The target was a MoaD/ThiS family protein from Nitrospira: MVTIELLGQLQTVDGERDVAVELTAPVSVRQVIQRQGIQLRHLLQLIREKKVLVTINKKIASDDSLVHDGDAIRLVGHDGFGGSGLGPTHS

The starting nanobody, numbered sequentially along its chain, was: QVQLVESGGGLVQAGGSLRLSCAASRRTFDIVEMAWFRQAPGKEREFVAKINWIDGSTTYGDSVKGRFTISRDKGKNTVYLQMDSLKPEDTAVYYCAANIYDPDLGFNPIKKYWGQGTQVTVSS

This is the structural model for those sequences.
């Protein structure tokens, strides 16, 4: 059993923050997310935008890191630091 | 507690160069991203550059693209800002910032830290 915990305001489409996944062979974090279909598919874009930190067993990893049976995945949403689009920000 | 310590600021003539450094002082947490911001007198704080600590990818503010280079030394927990072709408009206090992951912080395990700032003055 692999667990996925969603943090930093990330949720499934149904508003859940915990997902359990059956795994028969090692696959990437990206593939684990893809296999959850509509519930997690929105996270793939956020990962490409660097708005999600991927961890496996409390250690920083990436979306192409391999996941093994028994692993605990945490996906942490964060805005990061802004780019050139910060001009209109007010206190 | 993480502390960010900037150095390398000073006075330089237009067209000159400076290199800023910022070291993170704590050992138990993982850096996610580091960045430089600046604030000139009478202006809002402005994004300058950031570097993703994991893959090294960089992003620059429009006003500094092609002139400034951000880099990191992961072994020293240090980010650098190489500033070339400096203009009087680059005069500001430069702040180092970091997003740091602590797995024990619960629901929001990434915390943002700021340095005290270092003055850069570019004379014409």
């Amino acid at each position: 059993m692999v667990t996925i915990e969603l943090l930093g305001q990330l949720q499934t489409v149904d508003g859940e923050r915990d997902v359990a996944v059956e795994l028969t062979a090692p696959v990437s974090v990206r593939q684990v997310i893809q296999r959850q279909g509509i519930q997690l598919r929105h996270l793939l874009q956020l990962i490409r935008e660097k708005k999600v930190l991927v961890t496996i067993n409390k250690k920083i990893a990436s979306d192409d890191s391999l996941v093994h049976d028994g692993d605990a995945i945490r996906l942490v949403g964060h805005d990061g630091f802004g780019g050139s689009g910060l001009g209109p920000t007010h206190s | 507690q993480v502390q960010l310590v900037e150095s390398g600021g000073g006075l330089v003539q237009a067209g000159g160069s400076l290199r800023l450094s910022c070291a993170a002082s704590r050992r138990t947490f993982d850096i996610v991203e580091m960045a430089w911001f600046r604030q000139a007198p009478g202006k809002e704080r402005e994004f300058v550059a950031k570097i993703n600590w994991i893959d090294g990818s960089t992003t620059y503010g429009d006003s500094v693209k092609g002139r400034f280079t951000i880099s990191r030394d992961k072994g020293k927990n240090t980010v650098y800002l190489q500033m070339d072709s400096l203009k009087p408009e680059d005069t500001a206090v430069y702040y180092c910032a970091a997003n740091i992951y602590d797995p024990d912080l619960g629901f929001n395990p990434i915390k943002k830290y700021w340095g005290q700032g270092t003055q850069v003055t570019v004379s014409s």

All structures and binding outcomes here were computed rather than measured.

## Mutant 1

From what the model said, V32I, N99R and F107E together likely diminished binding. In CDR1, I32 still rested on target L53. In CDR3, R99 kept the contact with target F81, reached G80 and hydrogen-bonded to H78. E107, however, lost the phenylalanine's packing on target R17 and its backbone hydrogen bond with G8, which may have outweighed those gains. The starting design remained the template for further replacements.

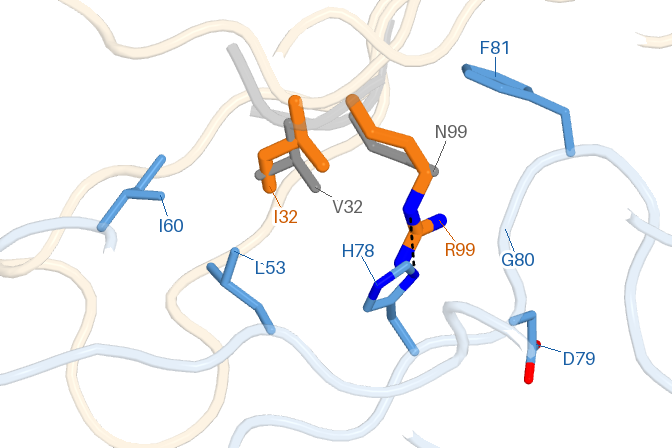
N99R and V32I near target L53, H78 and F81, with old side chains gray, new ones orange and target residues blue. The close-ups each come from a single predicted structure, whose polar contacts are dashed; the text counts only contacts that most of the models share.

## Mutant 2

Incorporating A98F, P103Y and I110Y into CDR3 was predicted to reduce affinity. No reliable pose emerged. In the template, A98 had grazed target F81, P103 had lain against target K58, and I110 had nestled among target L53, V76 and H78. Three aromatic rings may have been too bulky for these places.

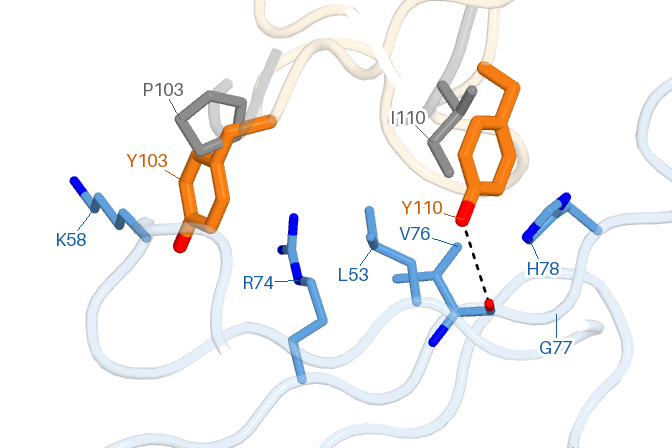
I110Y and P103Y near target L53, K58, V76 and H78.

## Mutant 3

With S57Q and Y101L, predicted binding went down. In CDR2, Q57 preserved the serine's hydrogen bond to target K50. In CDR3, L101 still touched target L53 and I60 but no longer reached T55, suggesting that leucine covered this surface less well than a tyrosine ring.

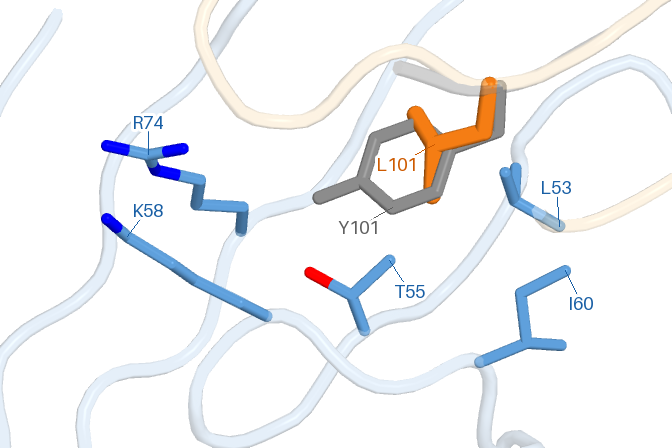
Y101L near target L53, T55 and I60.

## Mutant 4

According to the model, A35F with F107T likely weakened binding. T107 kept the backbone hydrogen bond with target G8 but left R17. In CDR1, F35 pressed against target G80 and F81, and the pose shifted. Despite new contacts elsewhere, binder E33 and F37 lost their hold on target F81, perhaps because the added ring crowded its pocket.

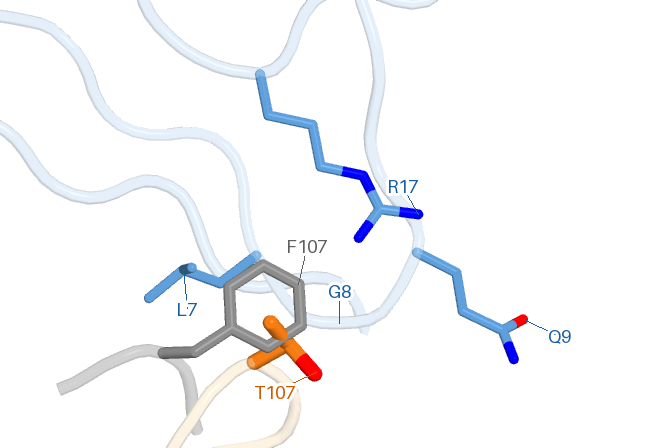
F107T near target G8 and R17.

## Mutant 5

Introducing V32A and D55V was expected to lower affinity. A32 still touched target L53, but the uncharged V55 in CDR2 gave up the salt bridge to target K50. The binder's own K50 also lost its packing and hydrogen bond with target F81. New contacts to target I60 and K58 apparently did not compensate.

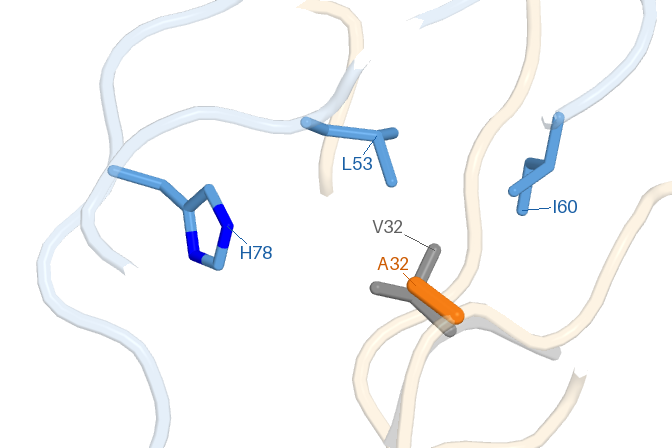
V32A near target L53 and I60.

## Mutant 6

When E33R and F107E were made, computed binding fell. The complex could not be placed with confidence. In CDR1, E33 had packed against target F81 and hydrogen-bonded to its backbone, an arrangement that a longer, oppositely charged arginine might disrupt. F107E had also appeared in mutant 1, so neither replacement could be blamed alone.

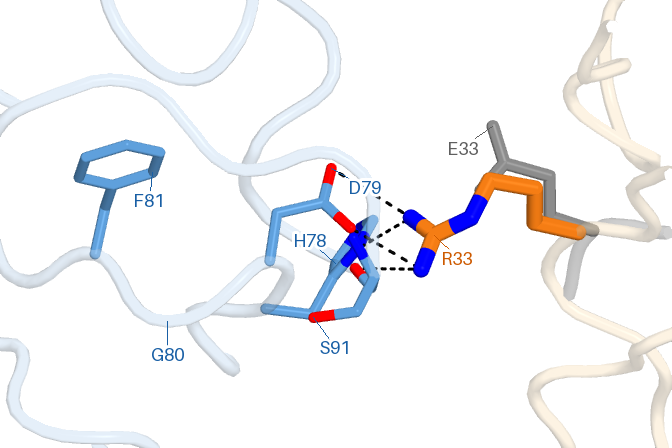
E33R near target G80 and F81.

## Mutant 7

The model indicated that G106K and K112D, both in CDR3, likely enhanced binding. G106 had brushed target L7, whereas K106 brushed R74. D112 gave up the lysine's packing on target F81, and binder L105 gained a backbone hydrogen bond to target R74. The loop may have settled more favorably, though the side-chain contacts explained little. This mutant became the template.

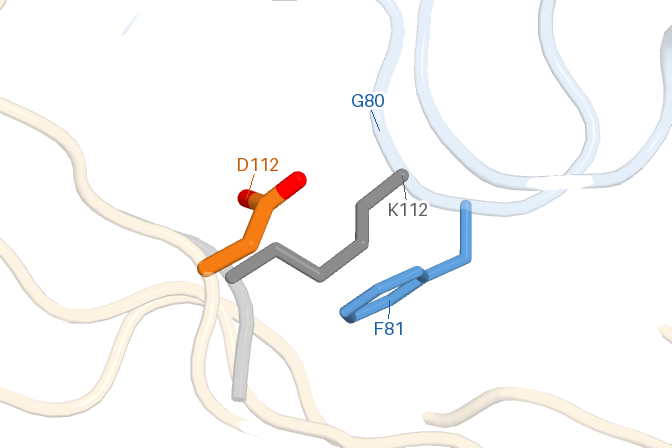
K112D near target G80 and F81.

## Mutant 8

Incorporating I54L and A98V was predicted to boost affinity. In CDR2, residue 54 moved from target I60 to A61 and S62, while V98, like the alanine, only grazed target F81. Leucine branches farther from the backbone than isoleucine and may have fitted this target loop better, but its effect was not isolated. Both replacements joined the template.

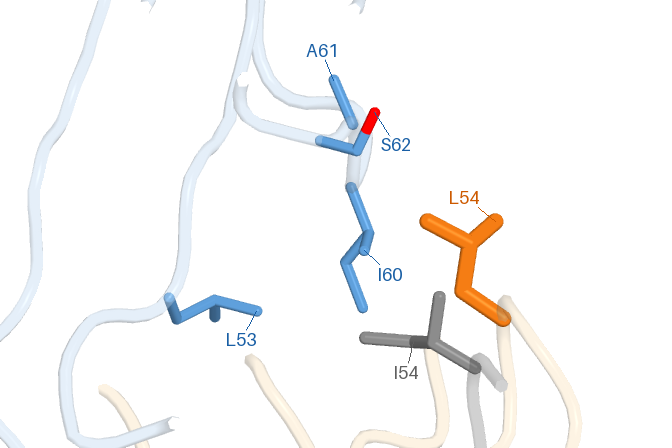
I54L near target I60, A61 and S62.

## Mutant 9

With L105W and D112F in CDR3, predicted binding dropped. W105 lost the leucine's light touch on target R74, while F112 packed against target F81, where the aspartate had made no lasting contact. That extra hydrophobic contact was not enough, and the contacts offered no clear cause for the decline.

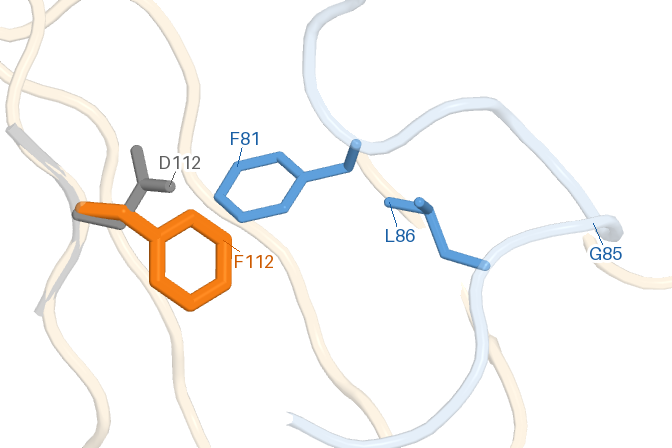
D112F near target F81 and L86.

## Mutant 10

From what the model said, D55S with K111G likely diminished binding greatly. S55 lost the salt bridge to target K50, as V55 had. Binder E33 and K50 also lost their hydrogen bonds to the backbone of target F81, while new contacts formed at target G87 and P88. Residue 111 had no stable target contact before or after, but glycine may have loosened CDR3.

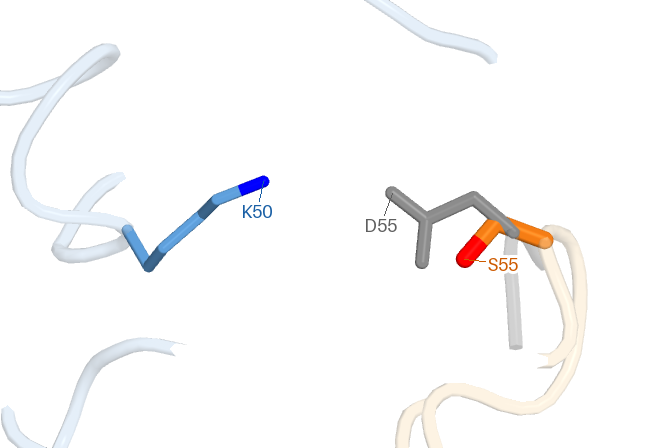
D55S near target K50.

## Mutant 11

Combining V32I, V98A and D112I was expected to reduce affinity sharply. I32 stayed on target L53, the restored A98 still grazed target F81, and I112 added packing on F81. These contacts did not explain so large a loss. As in mutant 9, a hydrophobic residue at 112 touched the target without an overall benefit.

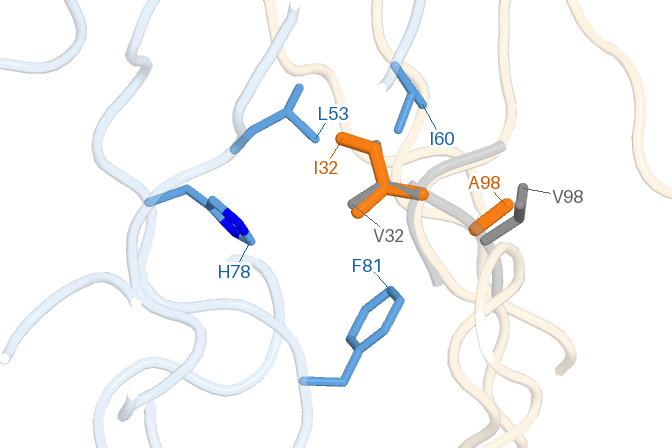
V32I and V98A near target L53 and F81.

## Mutant 12

When V32F and A97L were made, computed binding fell steeply. No dependable pose was found. V32 had sat against target L53, and A97 in CDR3 against target F81. Both replacements added bulk where the partners already met, so crowding was a plausible cause.

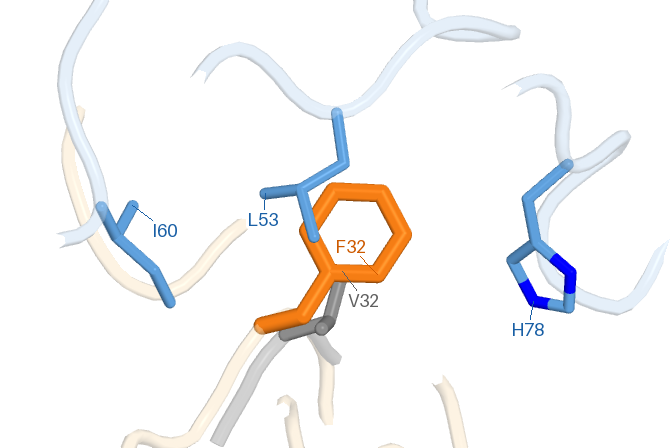
V32F near target L53, I60 and H78.

## Mutant 13

According to the model, S57E, N99K and D104N likely enhanced binding. S57 had only brushed target K50 in this template, whereas E57 formed a salt bridge with it, alongside that of binder D55. K99 extended the asparagine's packing from target F81 to G80, and N104 in CDR3 lost a faint contact with target K58. Binder D30 also gained a hydrogen bond to the backbone of target I60. The added charge pair was a plausible contributor, although no replacement was tested alone. All three entered the template.

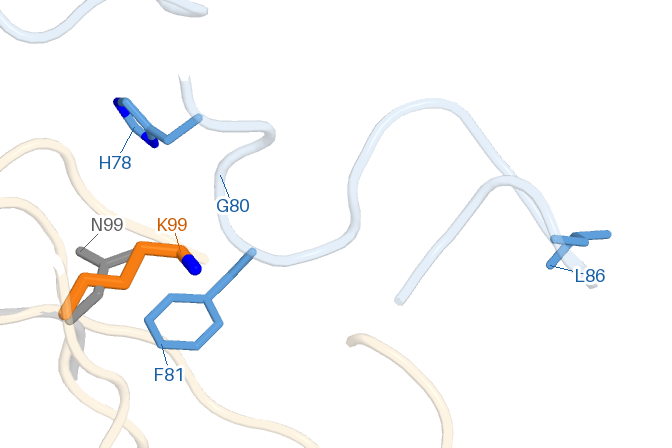
N99K near target G80 and F81.

## Mutant 14

Incorporating D30F and A35L into CDR1 was predicted to cut affinity greatly. F30 still packed on target I60 but could not reproduce the aspartate's hydrogen bond to its backbone. L35 touched target F81, yet binder E33 lost both its packing and its hydrogen bond there. Although binder K99 and W114 gained contacts, the result echoed mutant 4 and again suggested crowding.

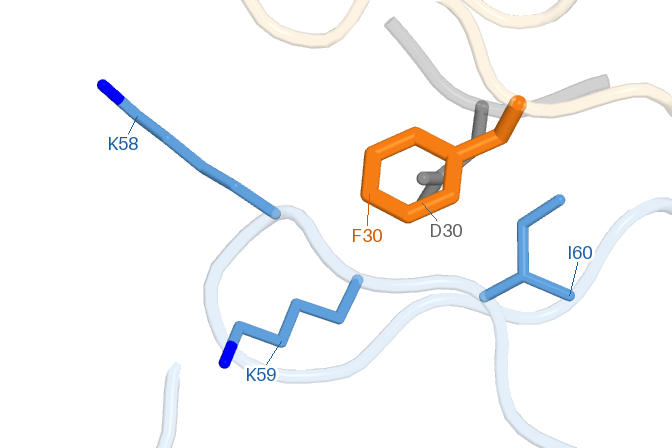
D30F near target K59 and I60.

## Mutant 15

With A35F and P103Q, predicted binding went far down. Q103 retained the proline's packing on target K58 and its backbone hydrogen bond to R74. F35 met target F81, but binder E33 was again parted from it, and binder D30 lost its hydrogen bond to target I60. Every enlargement of A35 had thus coincided with the same loss at E33, suggesting that alanine left necessary room.

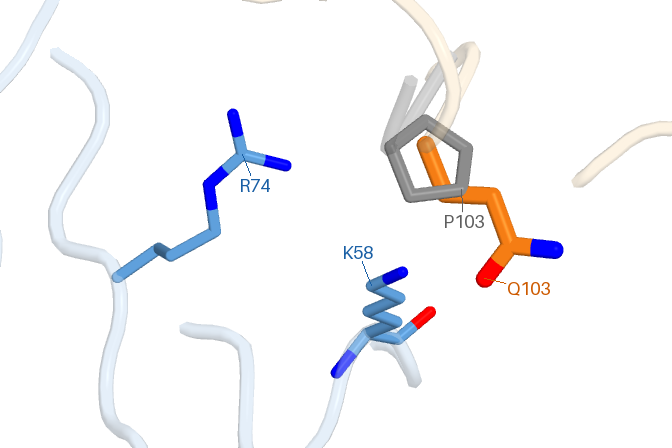
P103Q near target K58 and R74.

## Mutant 16

The model indicated that Y101S with I110T likely weakened binding severely. Y101 had spanned target L53, T55, K58 and I60 and hydrogen-bonded to R74, whereas S101 only grazed L53. I110 had covered target L53, V76 and H78, whereas T110 only brushed H78. These small polar side chains probably left the largely hydrophobic patch uncovered.

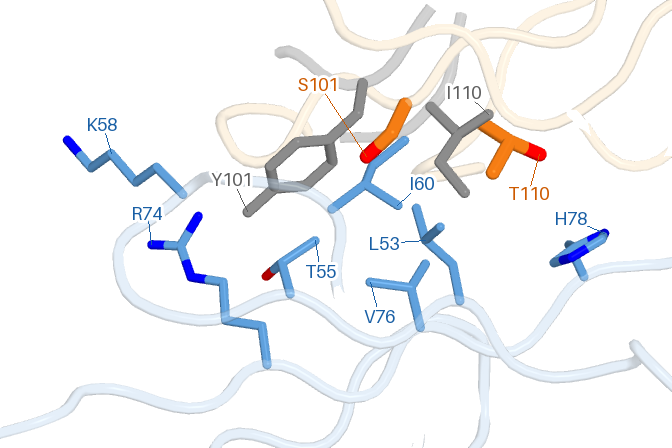
Y101S and I110T near target L53, T55, I60, V76 and H78.

## Mutant 17

Introducing Y101R, D102G and P109K into CDR3 was expected to lower affinity greatly. The model gave no trustworthy pose. Y101 and P109 had covered hydrophobic surface, the proline on target L7 and V76, while D102 had lightly touched target R74. Positive charges probably suited that surface poorly, and adding glycine while removing proline may have made the loop too flexible.

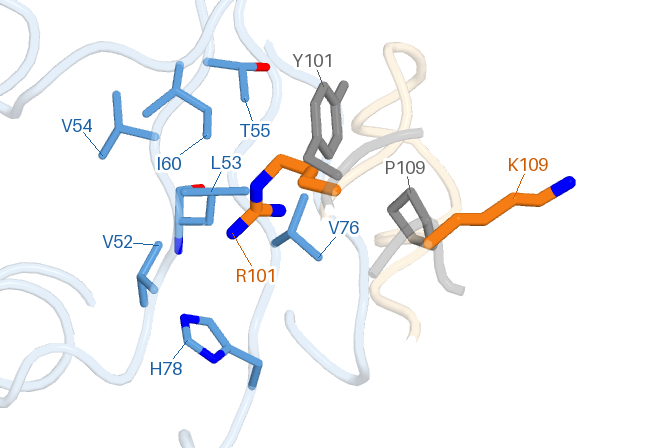
Y101R and P109K, laid onto the template's pose, near target L53, I60 and V76.

## What the predictions favored

The best design was mutant 13, which carried I54L, S57E, A98V, N99K, D104N, G106K and K112D. It had a confidently modelled interface and far better predicted binding than the start.

Its sequence was: QVQLVESGGGLVQAGGSLRLSCAASRRTFDIVEMAWFRQAPGKEREFVAKINWLDGETTYGDSVKGRFTISRDKGKNTVYLQMDSLKPEDTAVYYCAVKIYDPNLKFNPIKDYWGQGTQVTVSS

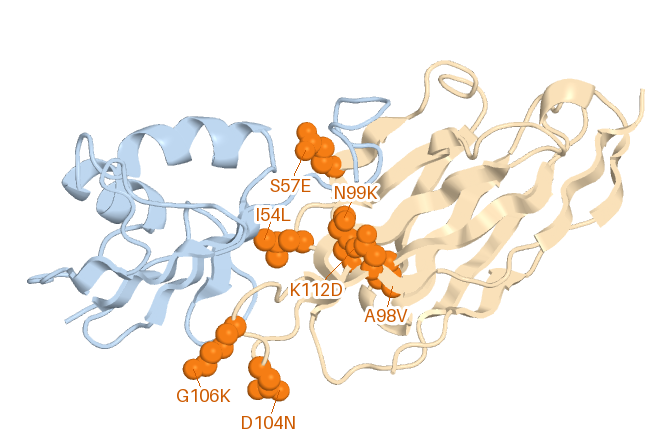
The final complex, with the target pale blue, the binder pale orange and side chains that differ from the start as orange spheres.

The predictions favored a pocket around target F81, lined by binder F37, F47 and K99 and the small A35 and A97, with binder E33 and K50 hydrogen-bonding to the target backbone. The hydrophobic face around target L53, I60 and V76 was best served by an aromatic Y101 and nonpolar V32, P109 and I110. At the edges, the best design set acidic D55 and E57 against target K50, D30 against the backbone of target I60, and L54 against target A61.

Since replacements always came in groups, these preferences were inferences. The predictions argued against adding bulk at binder positions 32, 35 and 97, removing the charge at 55, placing hydrophobic residues at 112, and putting small polar or positive side chains on the hydrophobic face.